The site on this ribonuclease H-like protein from Marmota flaviventris posed a problem of mixed chemistry. Its helices and loops set hydrophobic side chains among histidines and charged groups, so a binder had to cover greasy surface without stranding polar atoms away from water.

Target sequence: MLDIIQGTRLDLTDIPLTIRDADLYTDGSSYVRDGIRYAGAAVVTGQKEVIWSQALPRGSSAQKAEIIAVTQALRWAKGKRVNIYTDSNYAFATAHVHGQIYKQRGLLTSDGKTIKNKQEILELLEAIWLPDKLAIIHWPGHRKDDSPQTQGNNLADQTARKIAL

Starting nanobody (VHH) sequence: QVQLQESGGGLVQAGGSLRLSCAASGSISRFFWTGWYRQAPGKQRELLASIFSSGTKLYADSVKDRFTISRDNAKNTVYLQINSLKPEDTAVYYCNSLEMRGGRILGDYWGQGTQVTVSS

All structures, and all judgments of whether a substitution strengthened, weakened or preserved binding, came from computation rather than measurement. Each step altered the reference, meaning the best design up to that point. Residues are numbered sequentially along each chain, not by an antibody scheme.

## Step 1: Glycine in CDR2

With p.Ser54Gly, computed binding went up sharply, and the variant became the reference. Ser54 had hydrogen-bonded to target Asp14. Glycine made that link through its backbone, and binder Ser53 gained a hydrogen bond to the same aspartate. Glycine's flexibility may have let the loop settle around the acidic group.

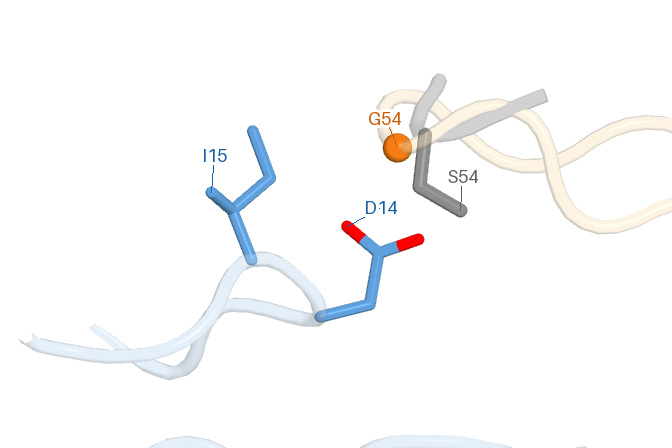
The p.Ser54Gly site is shown with the old side chain in gray, the new residue in orange, and target Asp14 and Ile15 in blue. Each close-up shows one of several predicted models, with close polar atoms joined by dashes; the text goes by what most predictions agree on, which may be fewer bonds.

## Step 2: Aromatics in CDR1 and CDR2

The pair p.Trp33Ile + p.Phe52Tyr was expected to reduce affinity greatly and was dropped. Trp33 had rested against target Val97, which isoleucine only grazed. Tyr52 kept target Phe92 and Val97 but lost Ala93 and His96. The binder shifted, shedding CDR3 contacts too. Either the lost bulk or the added hydroxyl could have spoiled the fit.

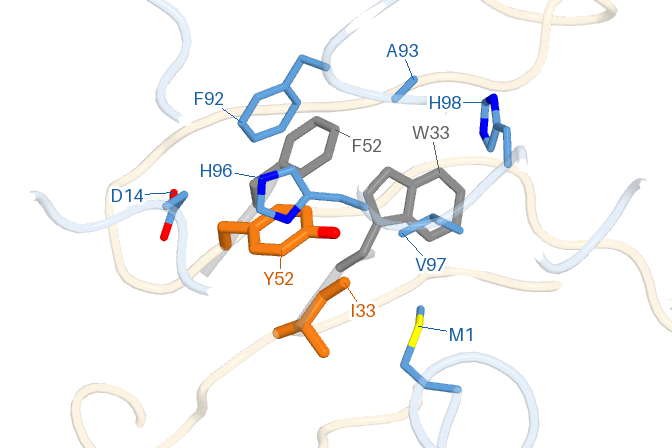
Substitutions p.Trp33Ile + p.Phe52Tyr appear with target Phe92, Ala93, His96 and Val97.

## Step 3: Positions 29 and 101

In silico, p.Ser29Val + p.Arg101Glu underperformed the reference by a wide margin. Position 29 in CDR1 had no lasting target contact before or after. In CDR3, Arg101 had merely brushed target Leu10, and glutamate found no steady partner. These contacts did not explain so large a loss.

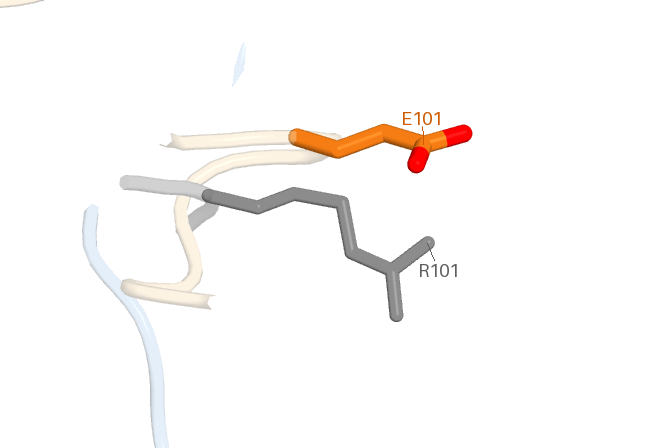
For p.Arg101Glu, the old binder is overlaid on the new pose, with no target residue near enough to draw.

## Step 4: Aliphatic side chains at 53 and 102

Computed binding went down with p.Ser53Val + p.Gly102Leu, so neither was kept. Valine could not reproduce the hydrogen bond from Ser53 to target Asp14, and binder Phe32 also lost touch with that residue. In CDR3, Leu102 replaced glycine's faint contacts with packing against target Arg9 and Leu10 and a backbone hydrogen bond to Asp11. New contacts evidently did not guarantee a net gain.

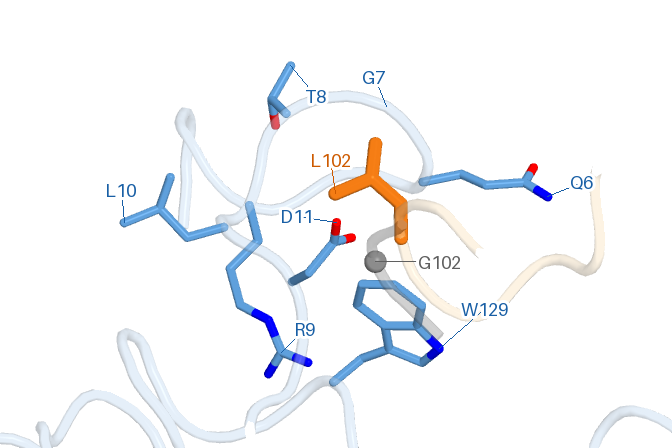
The p.Gly102Leu site is drawn with target Arg9, Leu10, Asp11 and Trp129.

## Step 5: Hydroxyls at 32 and 57

The combination p.Phe32Tyr + p.Lys57Thr was expected to help and became the reference. Tyr32 stayed against target His96 and Val97, giving up contact with Asp14 but adding a hydrogen bond to His96. Position 57 in CDR2 had no steady partner in either form, although its neighbor Thr56 gained hydrogen bonds to target Asp14. Neither substitution could be credited alone.

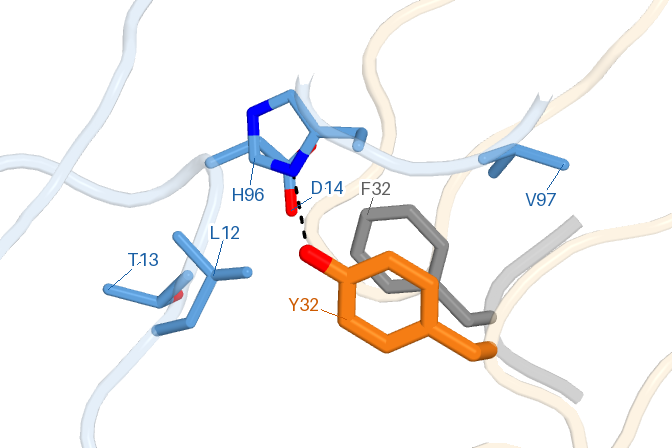
Target Asp14, His96 and Val97 are shown around p.Phe32Tyr.

## Step 6: Changes across the CDRs

Together, p.Trp33Tyr + p.Gly54Ser + p.Leu58Phe + p.Arg101Glu outperformed the reference in silico, and all were carried forward. Tyr33 retained tryptophan's packing against target Val97 and His98 and added a hydrogen bond to His98. In CDR2, Leu58 had touched target Asn89, Phe92 and His138, whereas Phe58 lay against Tyr90, Ala93 and His98 in a shifted pose. Glu101 leaned on target Leu10, which arginine had only skimmed.

Binder positions 54 and 56 lost their hydrogen bonds to target Asp14, while Tyr32 gained one, and framework Lys43 reached target Ser110. This set reversed step 1 and included a substitution from step 3, suggesting that a residue's value depended on its companions, or that gains masked costs.

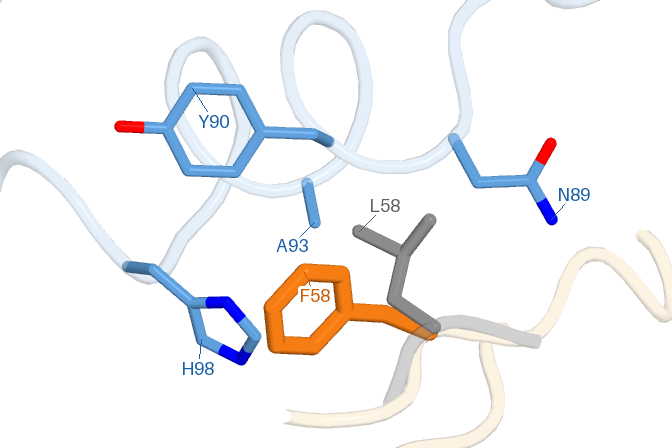
With the old binder overlaid on the new pose, p.Leu58Phe appears beside target Asn89, Tyr90, Ala93 and His98.

## Step 7: Valine and proline

Introducing p.Thr56Val + p.Gly103Pro was expected to hurt, and the reference stood. Val56 kept threonine's contacts with target Phe92 and His138 and added Asn89. In CDR3, Gly103 had formed backbone hydrogen bonds with target Thr8 and Arg9, while proline simply lay against Thr8 and Leu10. Proline lacks an amide hydrogen and restricts the backbone, which plausibly broke that pairing.

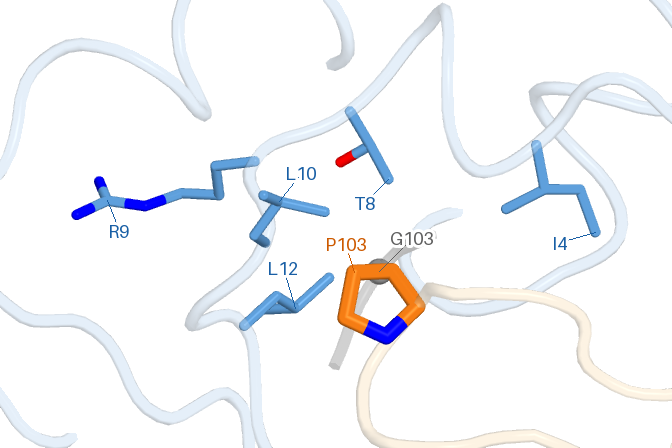
The view of p.Gly103Pro includes target Thr8, Arg9 and Leu10.

## Step 8: Positions 32, 50, 102 and 108

Computed binding fell steeply with p.Tyr32Ile + p.Ser50Gly + p.Gly102Ile + p.Asp108Glu. In the reference, Tyr32 hydrogen-bonded to target Asp14 and His96, and CDR2 Ser50 to target His98, while Gly102 and Asp108 made only glancing contacts. The new side chains at 32 and 50 could not form such bonds, but no reliable pose emerged to locate the damage.

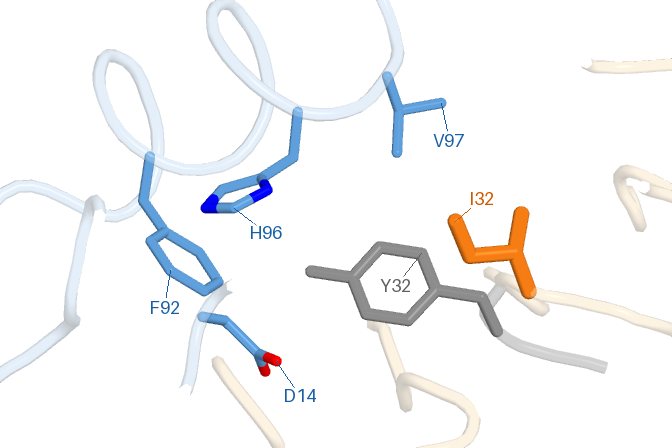
Target Asp14, Phe92, His96 and Val97 accompany p.Tyr32Ile.

## Step 9: Positions 33, 58, 104 and 108

The set p.Tyr33Leu + p.Phe58Asn + p.Arg104Pro + p.Asp108Asn heavily underperformed in silico and was discarded. It removed the rings that had flanked target His98, the CDR3 arginine lying on target Leu10, and an aspartate that grazed target Asp3. Lost aromatic packing was a plausible cause, though the variant could not be placed with confidence.

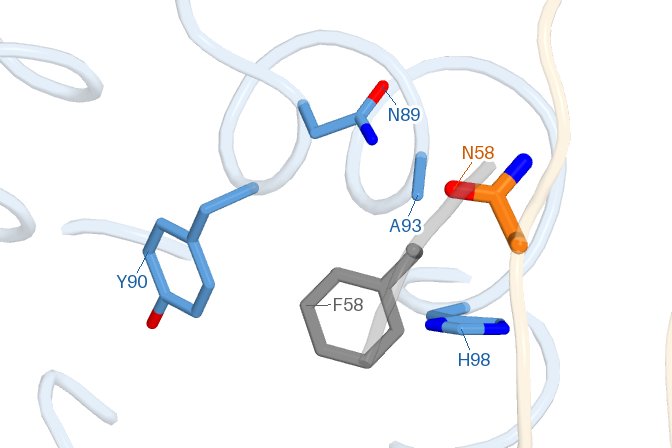
The p.Phe58Asn site is shown with target Asn89, Tyr90, Ala93 and His98.

## Step 10: Phenylalanine at 32

On its own, p.Tyr32Phe left computed binding about the same, and the reference kept tyrosine. Phenylalanine lost the hydrogen bonds to target Asp14 and His96 but still nestled against those residues and Val97. In this background the ring appeared to matter more than its hydroxyl, perhaps because those bonds only repaid the cost of leaving water.

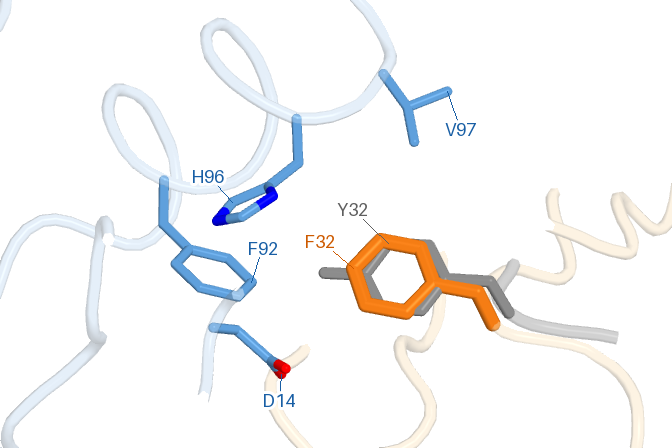
Substitution p.Tyr32Phe appears among target Asp14, Phe92, His96 and Val97.

## Step 11: Positions 50 and 104

Affinity was expected to drop greatly with p.Ser50Leu + p.Arg104Ser. Leucine could not replace the hydrogen bond from Ser50 to target His98, and serine offered little of the long chain that Arg104 had laid against target Leu10. Without a trustworthy pose, either explanation remained tentative.

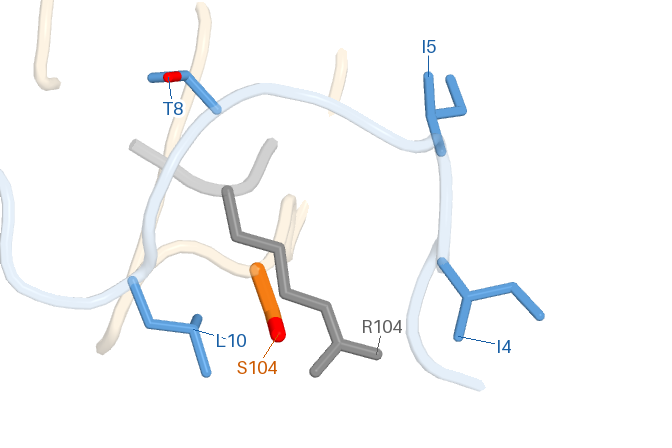
The variant is overlaid on the earlier pose to show p.Arg104Ser with target Ile4, Ile5, Thr8 and Leu10.

## Step 12: Arginine and histidine

The pair p.Tyr32Arg + p.Ile105His sent computed binding far down. Arg32 held on to target His96 but lost Asp14 and Val97. His105 pressed against target Ile5 and Leu10, where isoleucine had only brushed Ile5. As the pose shifted, binder Gly103 lost its backbone pairing and framework Arg45 approached target Arg105, a potentially repulsive meeting of like charges.

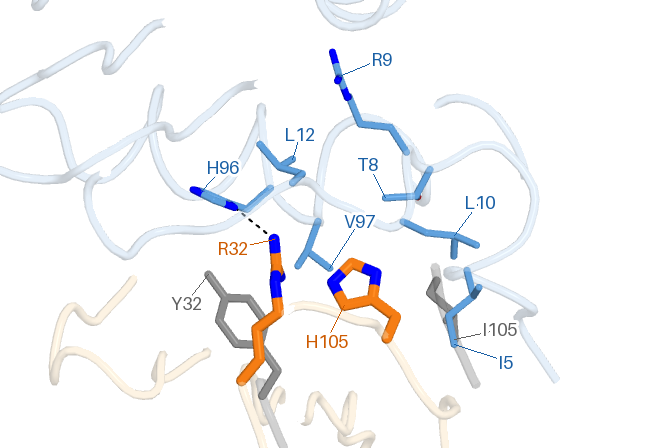
Substitutions p.Tyr32Arg + p.Ile105His are drawn with target Ile5, Leu10, His96 and Val97.

## Step 13: Isoleucine at 58

The single substitution p.Phe58Ile was expected to hurt badly. Isoleucine left the patch formed by target Tyr90, Ala93 and His98 for Asn89 and His138. The binder moved, its Tyr33 lost its hold on target His98, and its Tyr32 no longer bonded to target Asp14. Hydrophobicity alone seemed insufficient here, and the flat ring may have helped seat the whole interface.

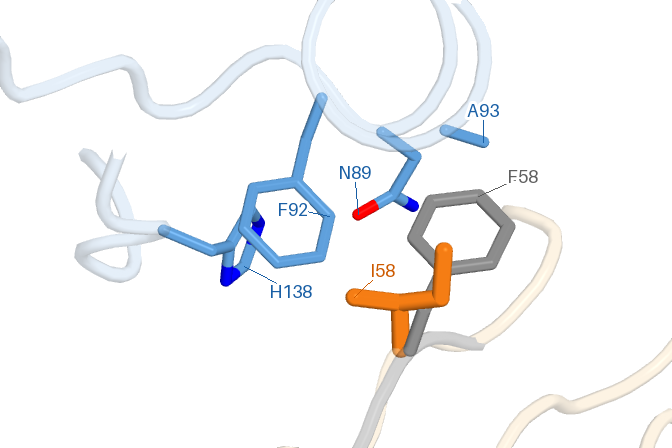
Target Asn89, Phe92, Ala93 and His138 surround p.Phe58Ile, with the old binder overlaid on the new pose.

## Step 14: Isoleucine at 56

In silico, p.Thr56Ile roughly matched the reference and was not adopted. Isoleucine lay against target Phe92 and His138 just as threonine had, suggesting that this contact did not need a hydroxyl.

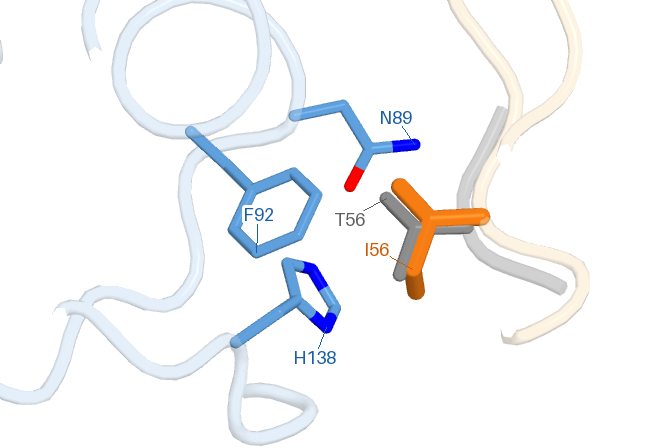
The p.Thr56Ile site appears with target Asn89, Phe92 and His138.

## Step 15: Leucine at 56

Computed binding held about level with p.Thr56Leu, so threonine stayed. Leucine preserved the contacts with target Phe92 and His138 and also reached Asn89. The position apparently had room for a larger, differently branched side chain but gained nothing from it.

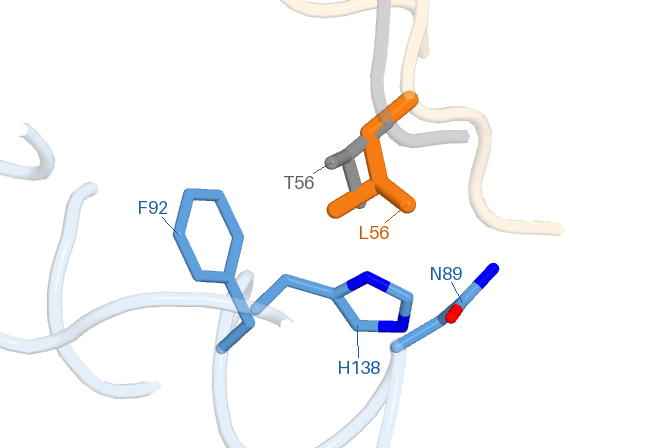
Target Asn89, Phe92 and His138 are drawn beside p.Thr56Leu.

## Step 16: Threonine at 58

With p.Phe58Thr, the design underperformed severely in silico. Threonine met target Asn89 and Phe92 instead of Tyr90, Ala93 and His98. Binder Tyr33 lost its packing against target His98, and Tyr32 its bond to target Asp14. New contacts from binder Ser54 and Ile105 did not compensate, again pointing to a supporting role for the ring.

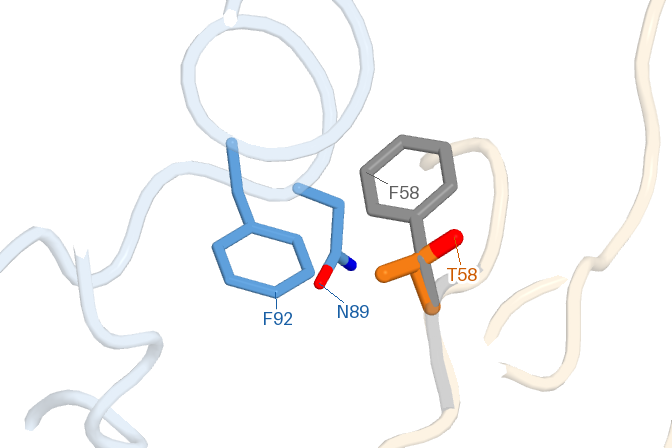
An overlay of the old binder on the new pose shows p.Phe58Thr with target Asn89 and Phe92.

## Step 17: Polar residues in CDR2 and CDR3

The set p.Ser54Asn + p.Phe58Asp + p.Leu98Thr + p.Leu106Lys was expected to reduce affinity and was not kept. The binder adopted a different pose, in which Asp58 abandoned phenylalanine's patch for target Trp76 and a salt bridge with Lys80. Leu98 had grazed target Val97, whereas Thr98 hydrogen-bonded to target Lys78. Binder positions 54 and 106 lost their faint contacts. The result therefore said little about how each residue suited the original site.

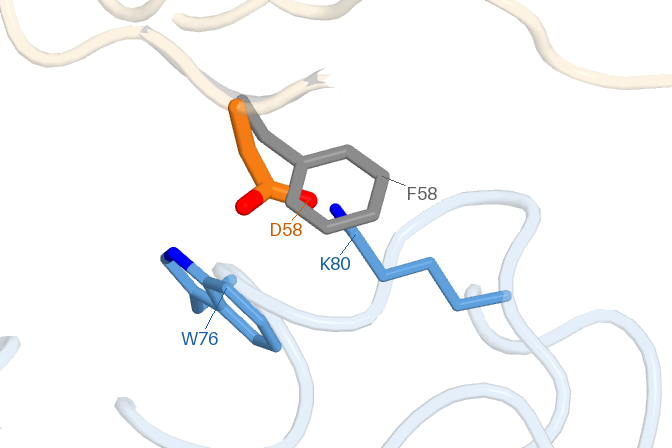
Target Trp76 and Lys80 appear with p.Phe58Asp, the old binder overlaid on the new pose.

## Step 18: Positions 32, 50, 52 and 57

Computed binding went down sharply with p.Tyr32Arg + p.Ser50His + p.Phe52Ile + p.Thr57Gln. These replaced the Tyr32 ring, the serine bonded to target His98, the ring covering target Phe92, Ala93 and Val97, and the threonine whose backbone bonded to target Asn89. No dependable pose was obtained, so the loss could not be traced to any one change.

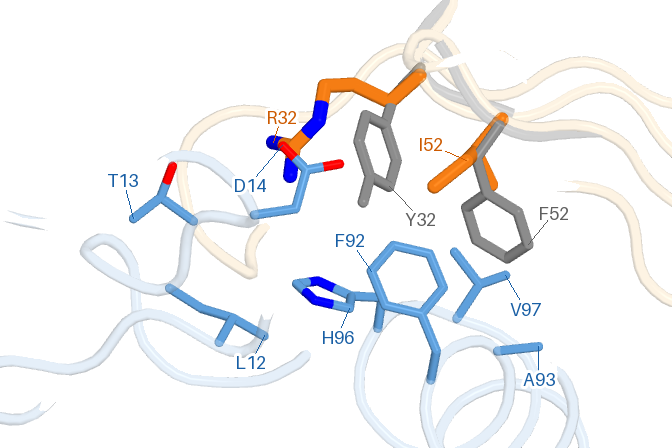
Laid onto the earlier pose, p.Tyr32Arg + p.Phe52Ile are shown with target Asp14, Phe92, Ala93, His96 and Val97.

## The resulting design and its lessons

The best design overall came from step 6 and far outperformed the starting nanobody in silico, with a confidently predicted interface. Its net changes were p.Phe32Tyr + p.Trp33Tyr + p.Lys57Thr + p.Leu58Phe + p.Arg101Glu.

Final sequence: QVQLQESGGGLVQAGGSLRLSCAASGSISRFYYTGWYRQAPGKQRELLASIFSSGTTFYADSVKDRFTISRDNAKNTVYLQINSLKPEDTAVYYCNSLEMEGGRILGDYWGQGTQVTVSS

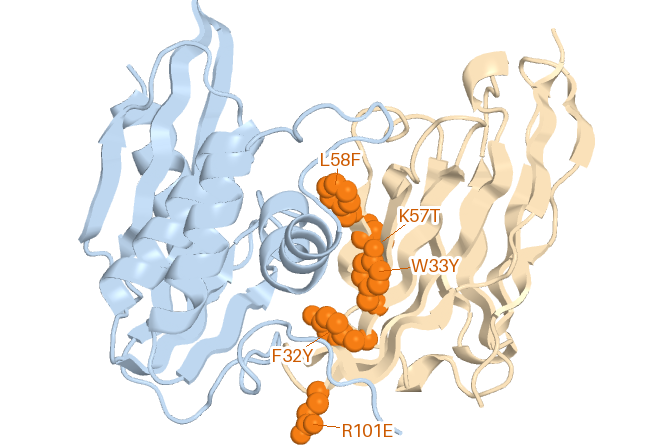
The whole final complex shows the target in pale blue and the binder in pale orange, with side chains that differ from the start as orange spheres.

The predictions favored aromatic binder residues at 32, 33, 52 and 58, spread over the target's helical surface from Tyr90 to His98. The evidence was clearest for Phe58, which neither isoleucine nor threonine could replace. Position 32 accepted tyrosine or phenylalanine, and position 56 accepted threonine, isoleucine or leucine. Support for Tyr33, Phe52, a small hydrogen-bonding serine at 50, and a glycine at 103 pairing with the target's backbone came only from combined substitutions.

Around this core, binder Glu101 and Arg104 rested on target Leu10, and framework Lys43 and Asp61 formed salt bridges with target Asp111 and Lys116, respectively. The predictions disfavored combinations that put nonaromatic residues at 32, 33 or 52, bulk at 50, or proline at 103 or 104. Above all, they favored keeping the rings seated on the target's helical surface, with polar partners available for its His98.